Point mutations in a minibinder against ApaG

The starting design is a 67-residue minibinder that lays one helix and the edge of its sheet against Protein ApaG from Candidatus Mesenet. All structures and binding effects described here are computed, not measured.

Target sequence: MSLELQYSCITNEIRVTVQPPFYVDERSTPHKDRYAWFYCIKIKNNGCLTVQLLKRYWKLIDYTGKVDEISEIGIMGEQPILRPGEVFEYISGTYLNAPSGIMQGKYEFISDNSELFEVKIPLFSLDSPYMNKRPH

Starting design: MLKYIKIKIPNLSPNKDAVIEAMKEVLEIVEEENEDLEIIQIEALYKTDEDGELVVLIIVTFRDYKD

Here is the predicted structure of the unmutated complex.
Amino acid sequence: MSLELQYSCITNEIRVTVQPPFYVDERSTPHKDRYAWFYCIKIKNNGCLTVQLLKRYWKLIDYTGKVDEISEIGIMGEQPILRPGEVFEYISGTYLNAPSGIMQGKYEFISDNSELFEVKIPLFSLDSPYMNKRPH
Amino acid sequence: MLKYIKIKIPNLSPNKDAVIEAMKEVLEIVEEENEDLEIIQIEALYKTDEDGELVVLIIVTFRDYKD
Repeated sequence: MSLELQYSCITNEIRVTVQPPFYVDERSTPHKDRYAWFYCIKIKNNGCLTVQLLKRYWKLIDYTGKVDEISEIGIMGEQPILRPGEVFEYISGTYLNAPSGIMQGKYEFISDNSELFEVKIPLFSLDSPYMNKRPH
Repeated sequence: MLKYIKIKIPNLSPNKDAVIEAMKEVLEIVEEENEDLEIIQIEALYKTDEDGELVVLIIVTFRDYKD
């Protein structure tokens, strides 16, 4: 109830917050060995400069140690510009072939003084009710 | 090769639960009609359309191993 856990970190006055992932139970498809989660991400500019998100990088590591990396220009084709105090939110969904794993990542931003910088996405876990069912 | 489906949902409540339910419905439809494609991710964000109305944009990303 009290979400003791929002995953949050701040880099160069840009705060990234990830709500605990929500496991998507009861899929209507016949493919049972896929596991899915939704999670809400909030990016807030706590700084004094206007910034623009340029790229996003994800690293996904499942329970078996399998690593997937994704690099994209923008988020869903958007390169949001954030003025001081502004927020950008989106919901993302991810699949694993394993009942648990972790995600981490980063964004690349540019400030209006032309400095490129990275903003960390806090590491967060993907947990499911089936984590202990097939541990290997 | 990645492929994309983009869906705009006008006048959806700016409620996370409503958006998540819409995403679940989109996934169900896409998976039923495209059993051979591997869905990589589904994402949603709010946008303002040309009329100033809030819409939810949902994008489903597939991996197509044919090319």

The binder's second strand pairs with a target strand, with backbone hydrogen bonds from Ile42 to target Gly93 and from Ala44 to target Ile91. The binder's first helix covers a hydrophobic patch around target Phe38 and Ile91. On the other face of the paired strands, binder side chains surround target Met76, flanked by salt bridges to target Arg56 and Glu78.

The first mutant, I20Y, alters a helix residue that rests on target Phe38. Predicted affinity increases, and this mutant becomes the current lead. Tyr20 keeps that contact and also reaches target Phe22 and Ile91, so the larger ring probably covers more of the hydrophobic patch.

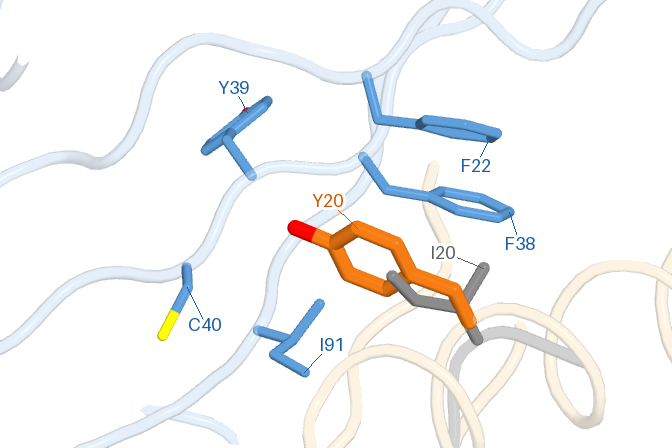
I20Y near target Phe22, Phe38 and Ile91, with the old side chain in gray, the new one in orange and target residues in blue. Each close-up shows one of several predicted models, with close polar atoms joined by dashes; the text goes by what most predictions agree on, which may be fewer bonds.

Y20E+E32Y replaces that tyrosine along with helix residue Glu32, which hydrogen-bonds to target Ser28. Computed binding goes down, and the pair is dropped. Glu20 touches only target Phe38, and Tyr32 finds no stable partner. A charge on the hydrophobic patch and the lost hydrogen bond could each contribute.

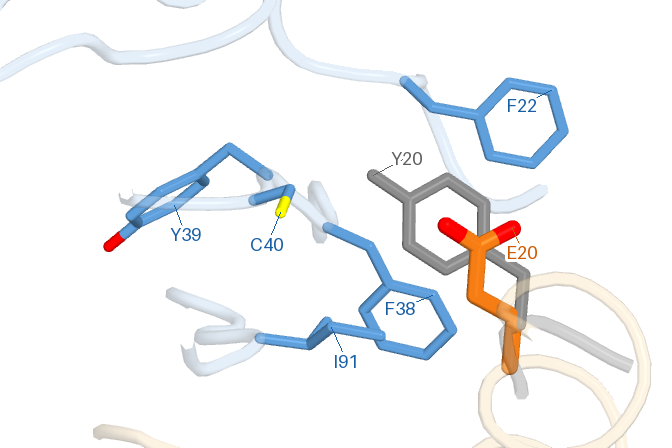
Y20E beside target Phe22, Phe38 and Ile91.

A44G removes the methyl group from the strand residue whose backbone bonds to target Ile91. The mutation is computed to be unfavorable and is not kept. The hydrogen bond survives, so contacts do not explain the result; glycine's flexibility may weaken the strand.

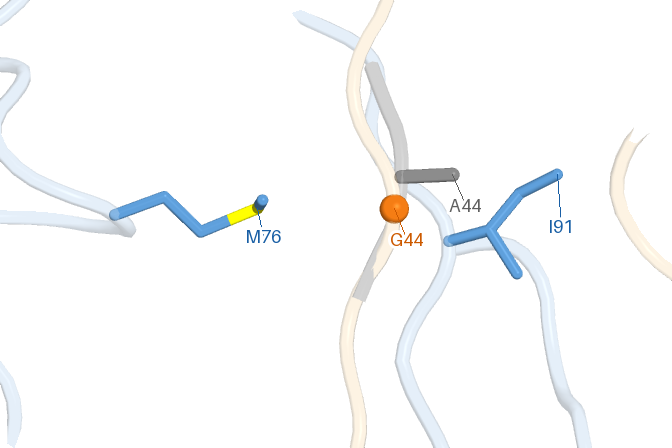
A44G with target Met76 and Ile91.

L27D puts an acid in place of a helix leucine that lies against target Phe38. Predicted affinity decreases, so the leucine stays. Asp27 leaves the ring, forming a salt bridge with target Arg27 and a hydrogen bond to target Tyr95. These apparently do not repay the cost of a charge beside a nonpolar surface.

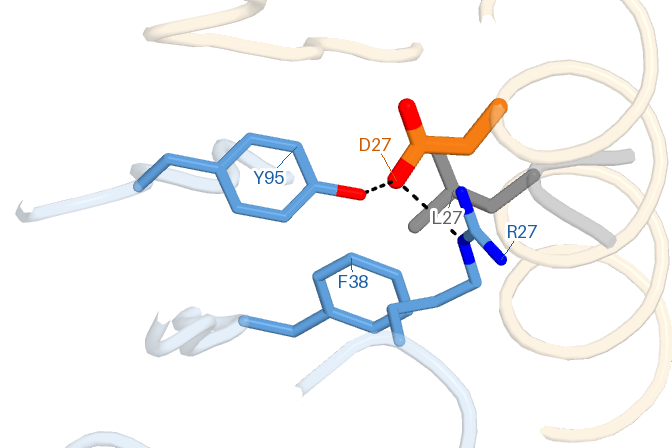
L27D among target Arg27, Phe38 and Tyr95.

K24N shortens a helix side chain that touches target Val24 and Phe38. Computed binding is about the same, and the current lead stands. Asn24 keeps the Phe38 contact and trades Val24 for a hydrogen bond to target Arg27, seemingly an even exchange.

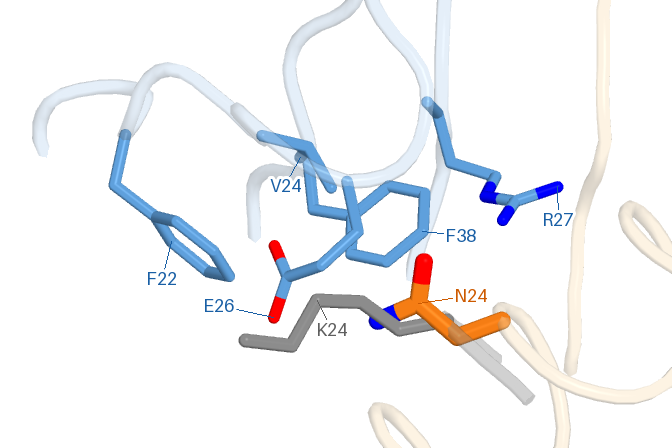
K24N near target Val24, Arg27 and Phe38.

L45R changes a strand residue in contact with target Met76 and Tyr90. This is computed to be favorable, and the current lead now carries I20Y+L45R. Arg45 retains both contacts, adds target Phe88 and forms a salt bridge with target Glu78. Its long aliphatic stem probably does the work of leucine while its tip reaches the acid.

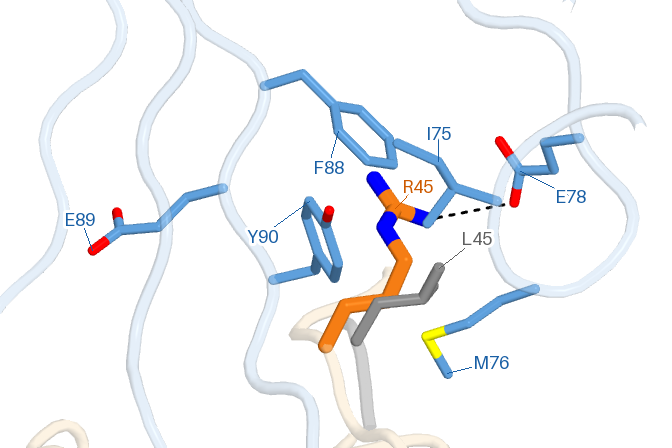
L45R with target Met76, Glu78, Phe88 and Tyr90.

K24M+E31S alters two helix residues: Lys24, against target Val24 and Phe38, and Glu31, which in the current lead touches target Pro30. Predicted affinity is essentially unchanged, and neither mutation is adopted. Met24 extends its contacts to target Glu26 and Arg27, and Ser31 hydrogen-bonds to the same arginine. Contacts with this loop may be too exposed to add much.

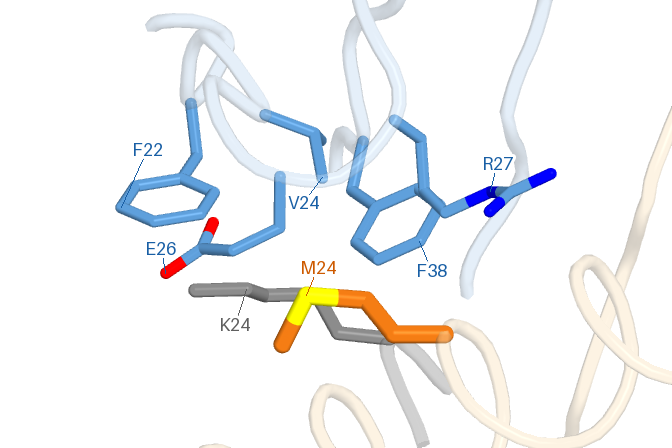
K24M beside target Val24, Glu26, Arg27 and Phe38.

M23Y+Q41N changes helix residue Met23, which sits against target Phe38 and Ile91, and strand residue Gln41, which only grazes target Arg56, Glu72 and Gly93. Computed binding goes down sharply, and the mutant is discarded. Its position on the target is too uncertain for new contacts to be described. A rigid ring may not fit where methionine did, but the two mutations are not tested separately.

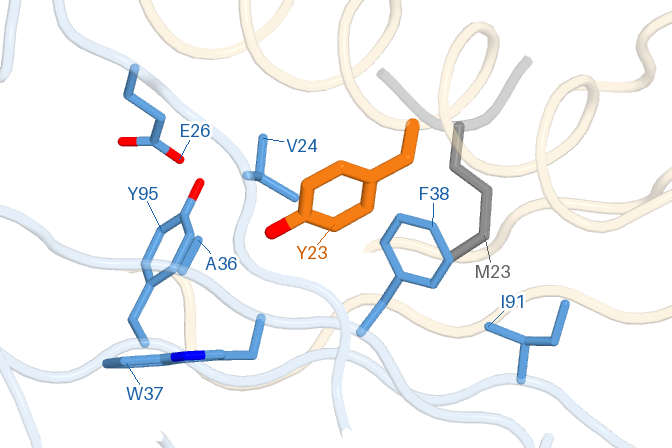
M23Y with target Phe38, Ile91 and Tyr95.

I42V trims a strand residue that touches target Phe38 and bonds to the backbone of target Gly93. The effect is computed to be neutral, and Ile42 remains. Val42 preserves both interactions, suggesting that either beta-branched side chain suits the site.

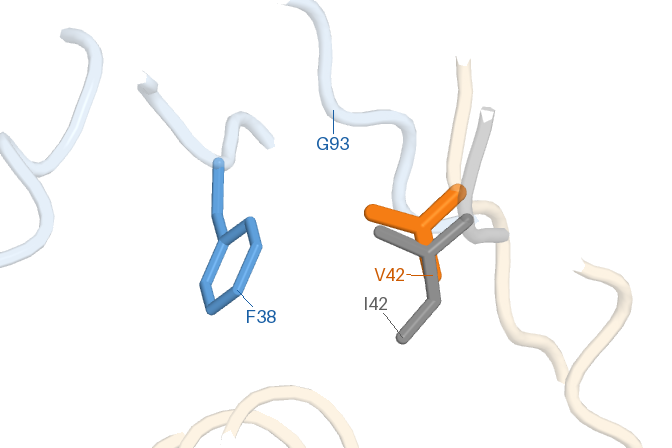
I42V next to target Phe38 and Gly93.

E31R+A44F replaces Glu31, beside target Pro30, and Ala44, backbone-paired with target Ile91. The combination is computed to be strongly unfavorable and is set aside. Arg31 forms a salt bridge with target Glu26 but approaches the like charge of target Arg34. Phe44 keeps its backbone bond and adds side-chain contact with Ile91. Repulsion or crowding could be responsible, and this mutant alone cannot distinguish them.

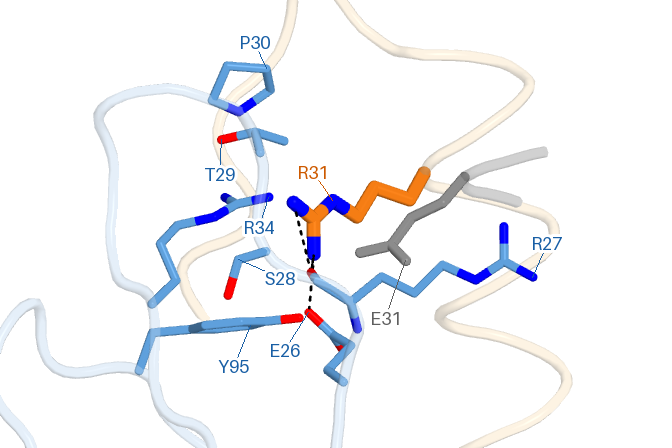
E31R near target Glu26, Pro30 and Arg34.

L27T+E31D shortens the helix residues that touch target Phe38 and Pro30, respectively. Computed binding hardly moves, leaving the current lead in place. Thr27 gives up Phe38 for a hydrogen bond to target Tyr95, while Asp31 forms salt bridges with target Lys32 and Arg34. The polar gains may offset the lost hydrophobic contact.

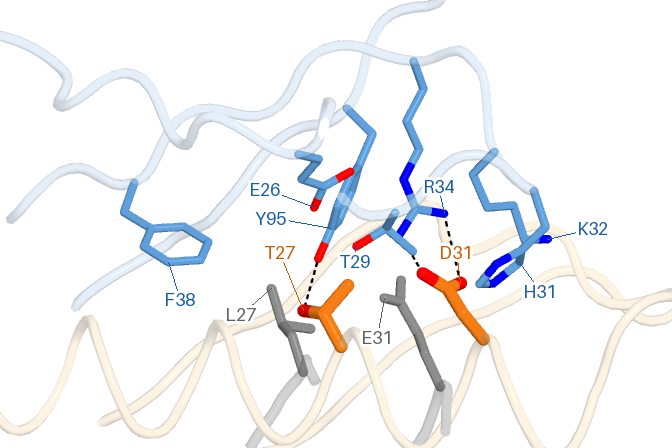
L27T+E31D with target Lys32, Arg34, Phe38 and Tyr95.

E43I replaces a strand glutamate that forms a salt bridge with target Arg56, hydrogen-bonds to target Ser92, touches target Met76 and Tyr90, and lies near the like charge of target Glu72. Predicted affinity decreases steeply, so Glu43 is retained. Ile43 keeps the nonpolar contacts and adds target Ile75, but makes neither polar interaction. A branched hydrophobic group seems poorly suited to this partly polar site.

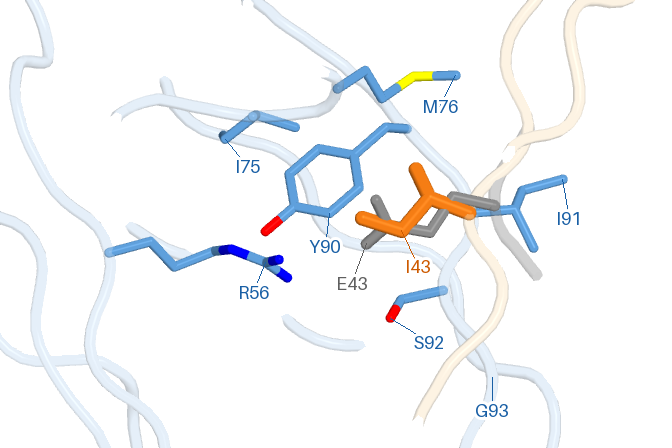
E43I among target Arg56, Ile75, Met76, Tyr90 and Ser92.

E31K+E38L removes two acids, Glu31 by target Pro30 and strand residue Glu38, now only marginally in contact with target Arg34. Computed binding goes up, and both mutations join I20Y+L45R in the current lead. Lys31 forms a salt bridge with target Glu26, and Leu38 lies against target Arg34, presumably along its aliphatic portion. Either or both could account for the gain.

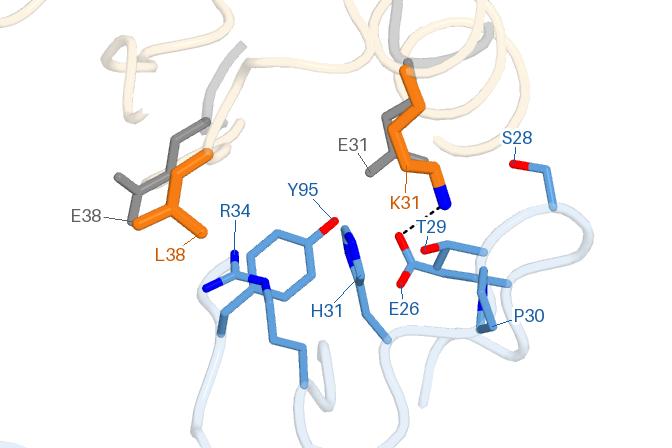
E31K+E38L near target Glu26, Pro30 and Arg34.

I40L+A44G alters Ile40, which just brushes target Gly93, Thr94 and Tyr95, and the alanine paired with target Ile91. Predicted affinity decreases, and neither mutation is carried forward. Both positions keep their contacts, but binder Tyr20 loses target Phe22 and binder Leu27 loses target Phe38. The glycine is a plausible cause, since it was computed to be unfavorable alone.

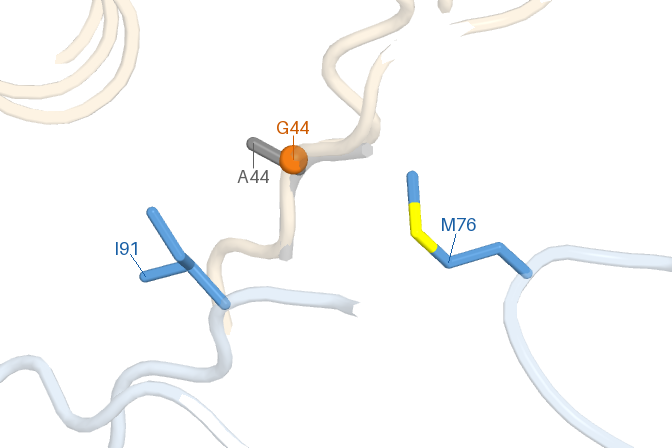
A44G beside target Met76 and Ile91.

I42F introduces a ring at the strand position that contacts target Phe38 and Gly93. Computed binding goes down substantially, and the isoleucine stays. Phe42 keeps the backbone bond and additionally reaches target Thr94 and Tyr95. Since valine is tolerated here, the ring is probably too bulky despite its extra contacts.

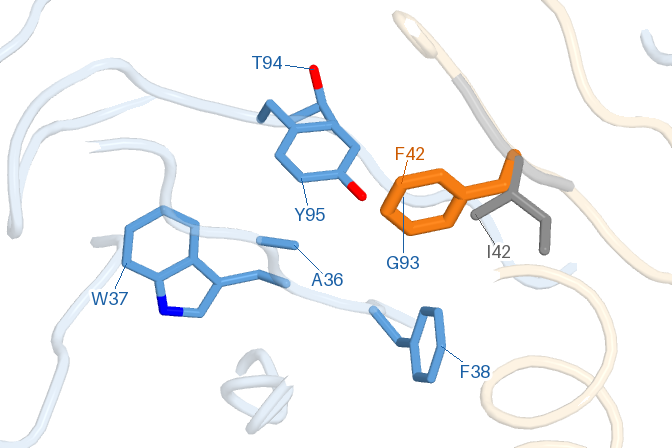
I42F with target Phe38, Gly93, Thr94 and Tyr95.

K24I+A44G changes the lysine against target Val24 and Phe38, together with the alanine opposite target Ile91. The pair is computed to be unfavorable and is not adopted. Ile24 touches target Phe22 and Phe38, and Gly44 keeps its backbone bond, while binder Tyr20 and Leu27 again lose contacts. Glycine may again be responsible, leaving the effect of Ile24 unresolved.

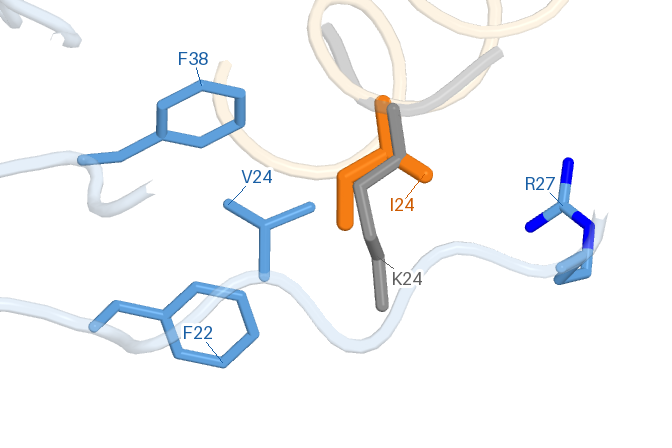
K24I near target Phe22, Val24 and Phe38.

E43Q neutralizes the glutamate that bonds to target Arg56 and Ser92 and sits close to target Glu72. Predicted affinity holds about level, and the current lead is unchanged. Gln43 still touches target Met76 and Ser92, losing both polar bonds but also the repulsion, while binder Gln41 gains a hydrogen bond to Arg56. The salt bridge thus appears dispensable, pointing to shape or polarity as the problem with isoleucine.

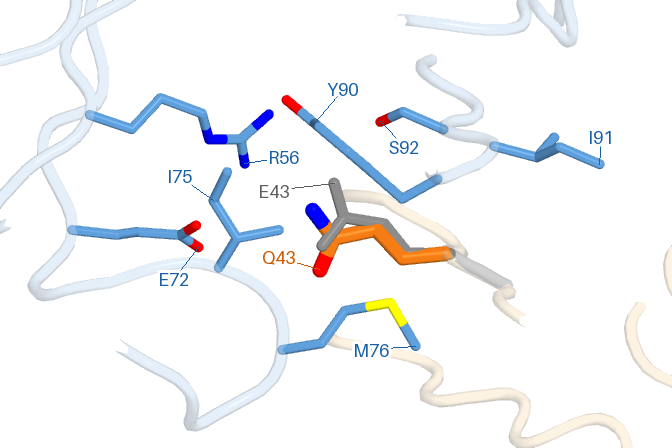
E43Q with target Arg56, Glu72, Met76 and Ser92.

A44F, on its own, enlarges the alanine whose backbone pairs with target Ile91. Predicted affinity decreases markedly, and Ala44 is kept. Phe44 holds the hydrogen bond and presses against Ile91, probably crowding the interface. This mutation could by itself account for the earlier result with E31R+A44F.

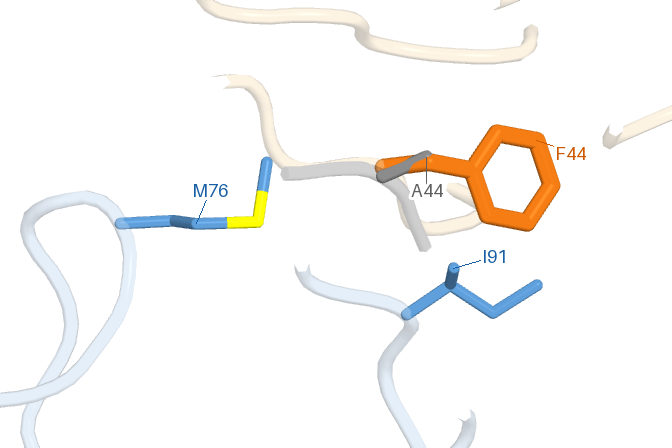
A44F next to target Met76 and Ile91.

The best design overall carries I20Y+E31K+E38L+L45R. Its predicted binding is far stronger than that of the starting design, and its interface is modelled with confidence.

Final design: MLKYIKIKIPNLSPNKDAVYEAMKEVLEIVKEENEDLLIIQIEARYKTDEDGELVVLIIVTFRDYKD

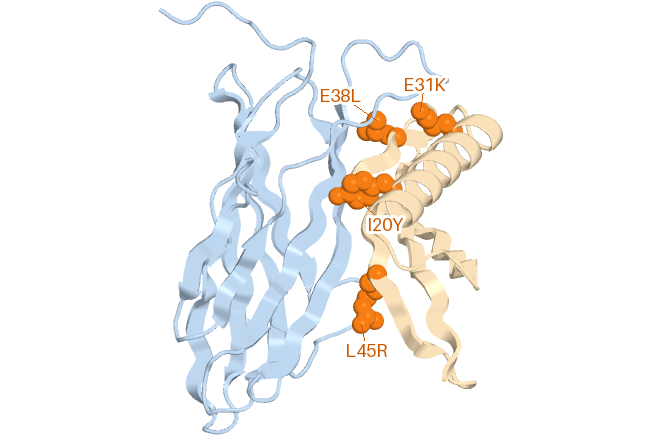
The final complex, with the target in pale blue, the binder in pale orange and the side chains that differ from the start as orange spheres.

For this target, the predictions favor a strand paired with target Ile91 and Gly93, carrying isoleucine or valine at binder position 42 and alanine at 44. Phenylalanine at either position, or glycine at 44, is best avoided. Binder position 43 accepts glutamate or glutamine but not isoleucine, and 45 favors arginine, which spans the nonpolar surface at target Met76 and reaches target Glu78.

Over target Phe22, Phe38 and Ile91, the predictions favor a helix with tyrosine at binder position 20, with Met23 and Leu27 retained. Acids facing this patch appear only in mutants with lower computed binding, whereas binder position 24 is more permissive. At the rim, binder Lys31 and Leu38 are favored as a pair, facing target Glu26 and Arg34. Added contacts appear to help only where the side chain fits the available space and matches the local polarity.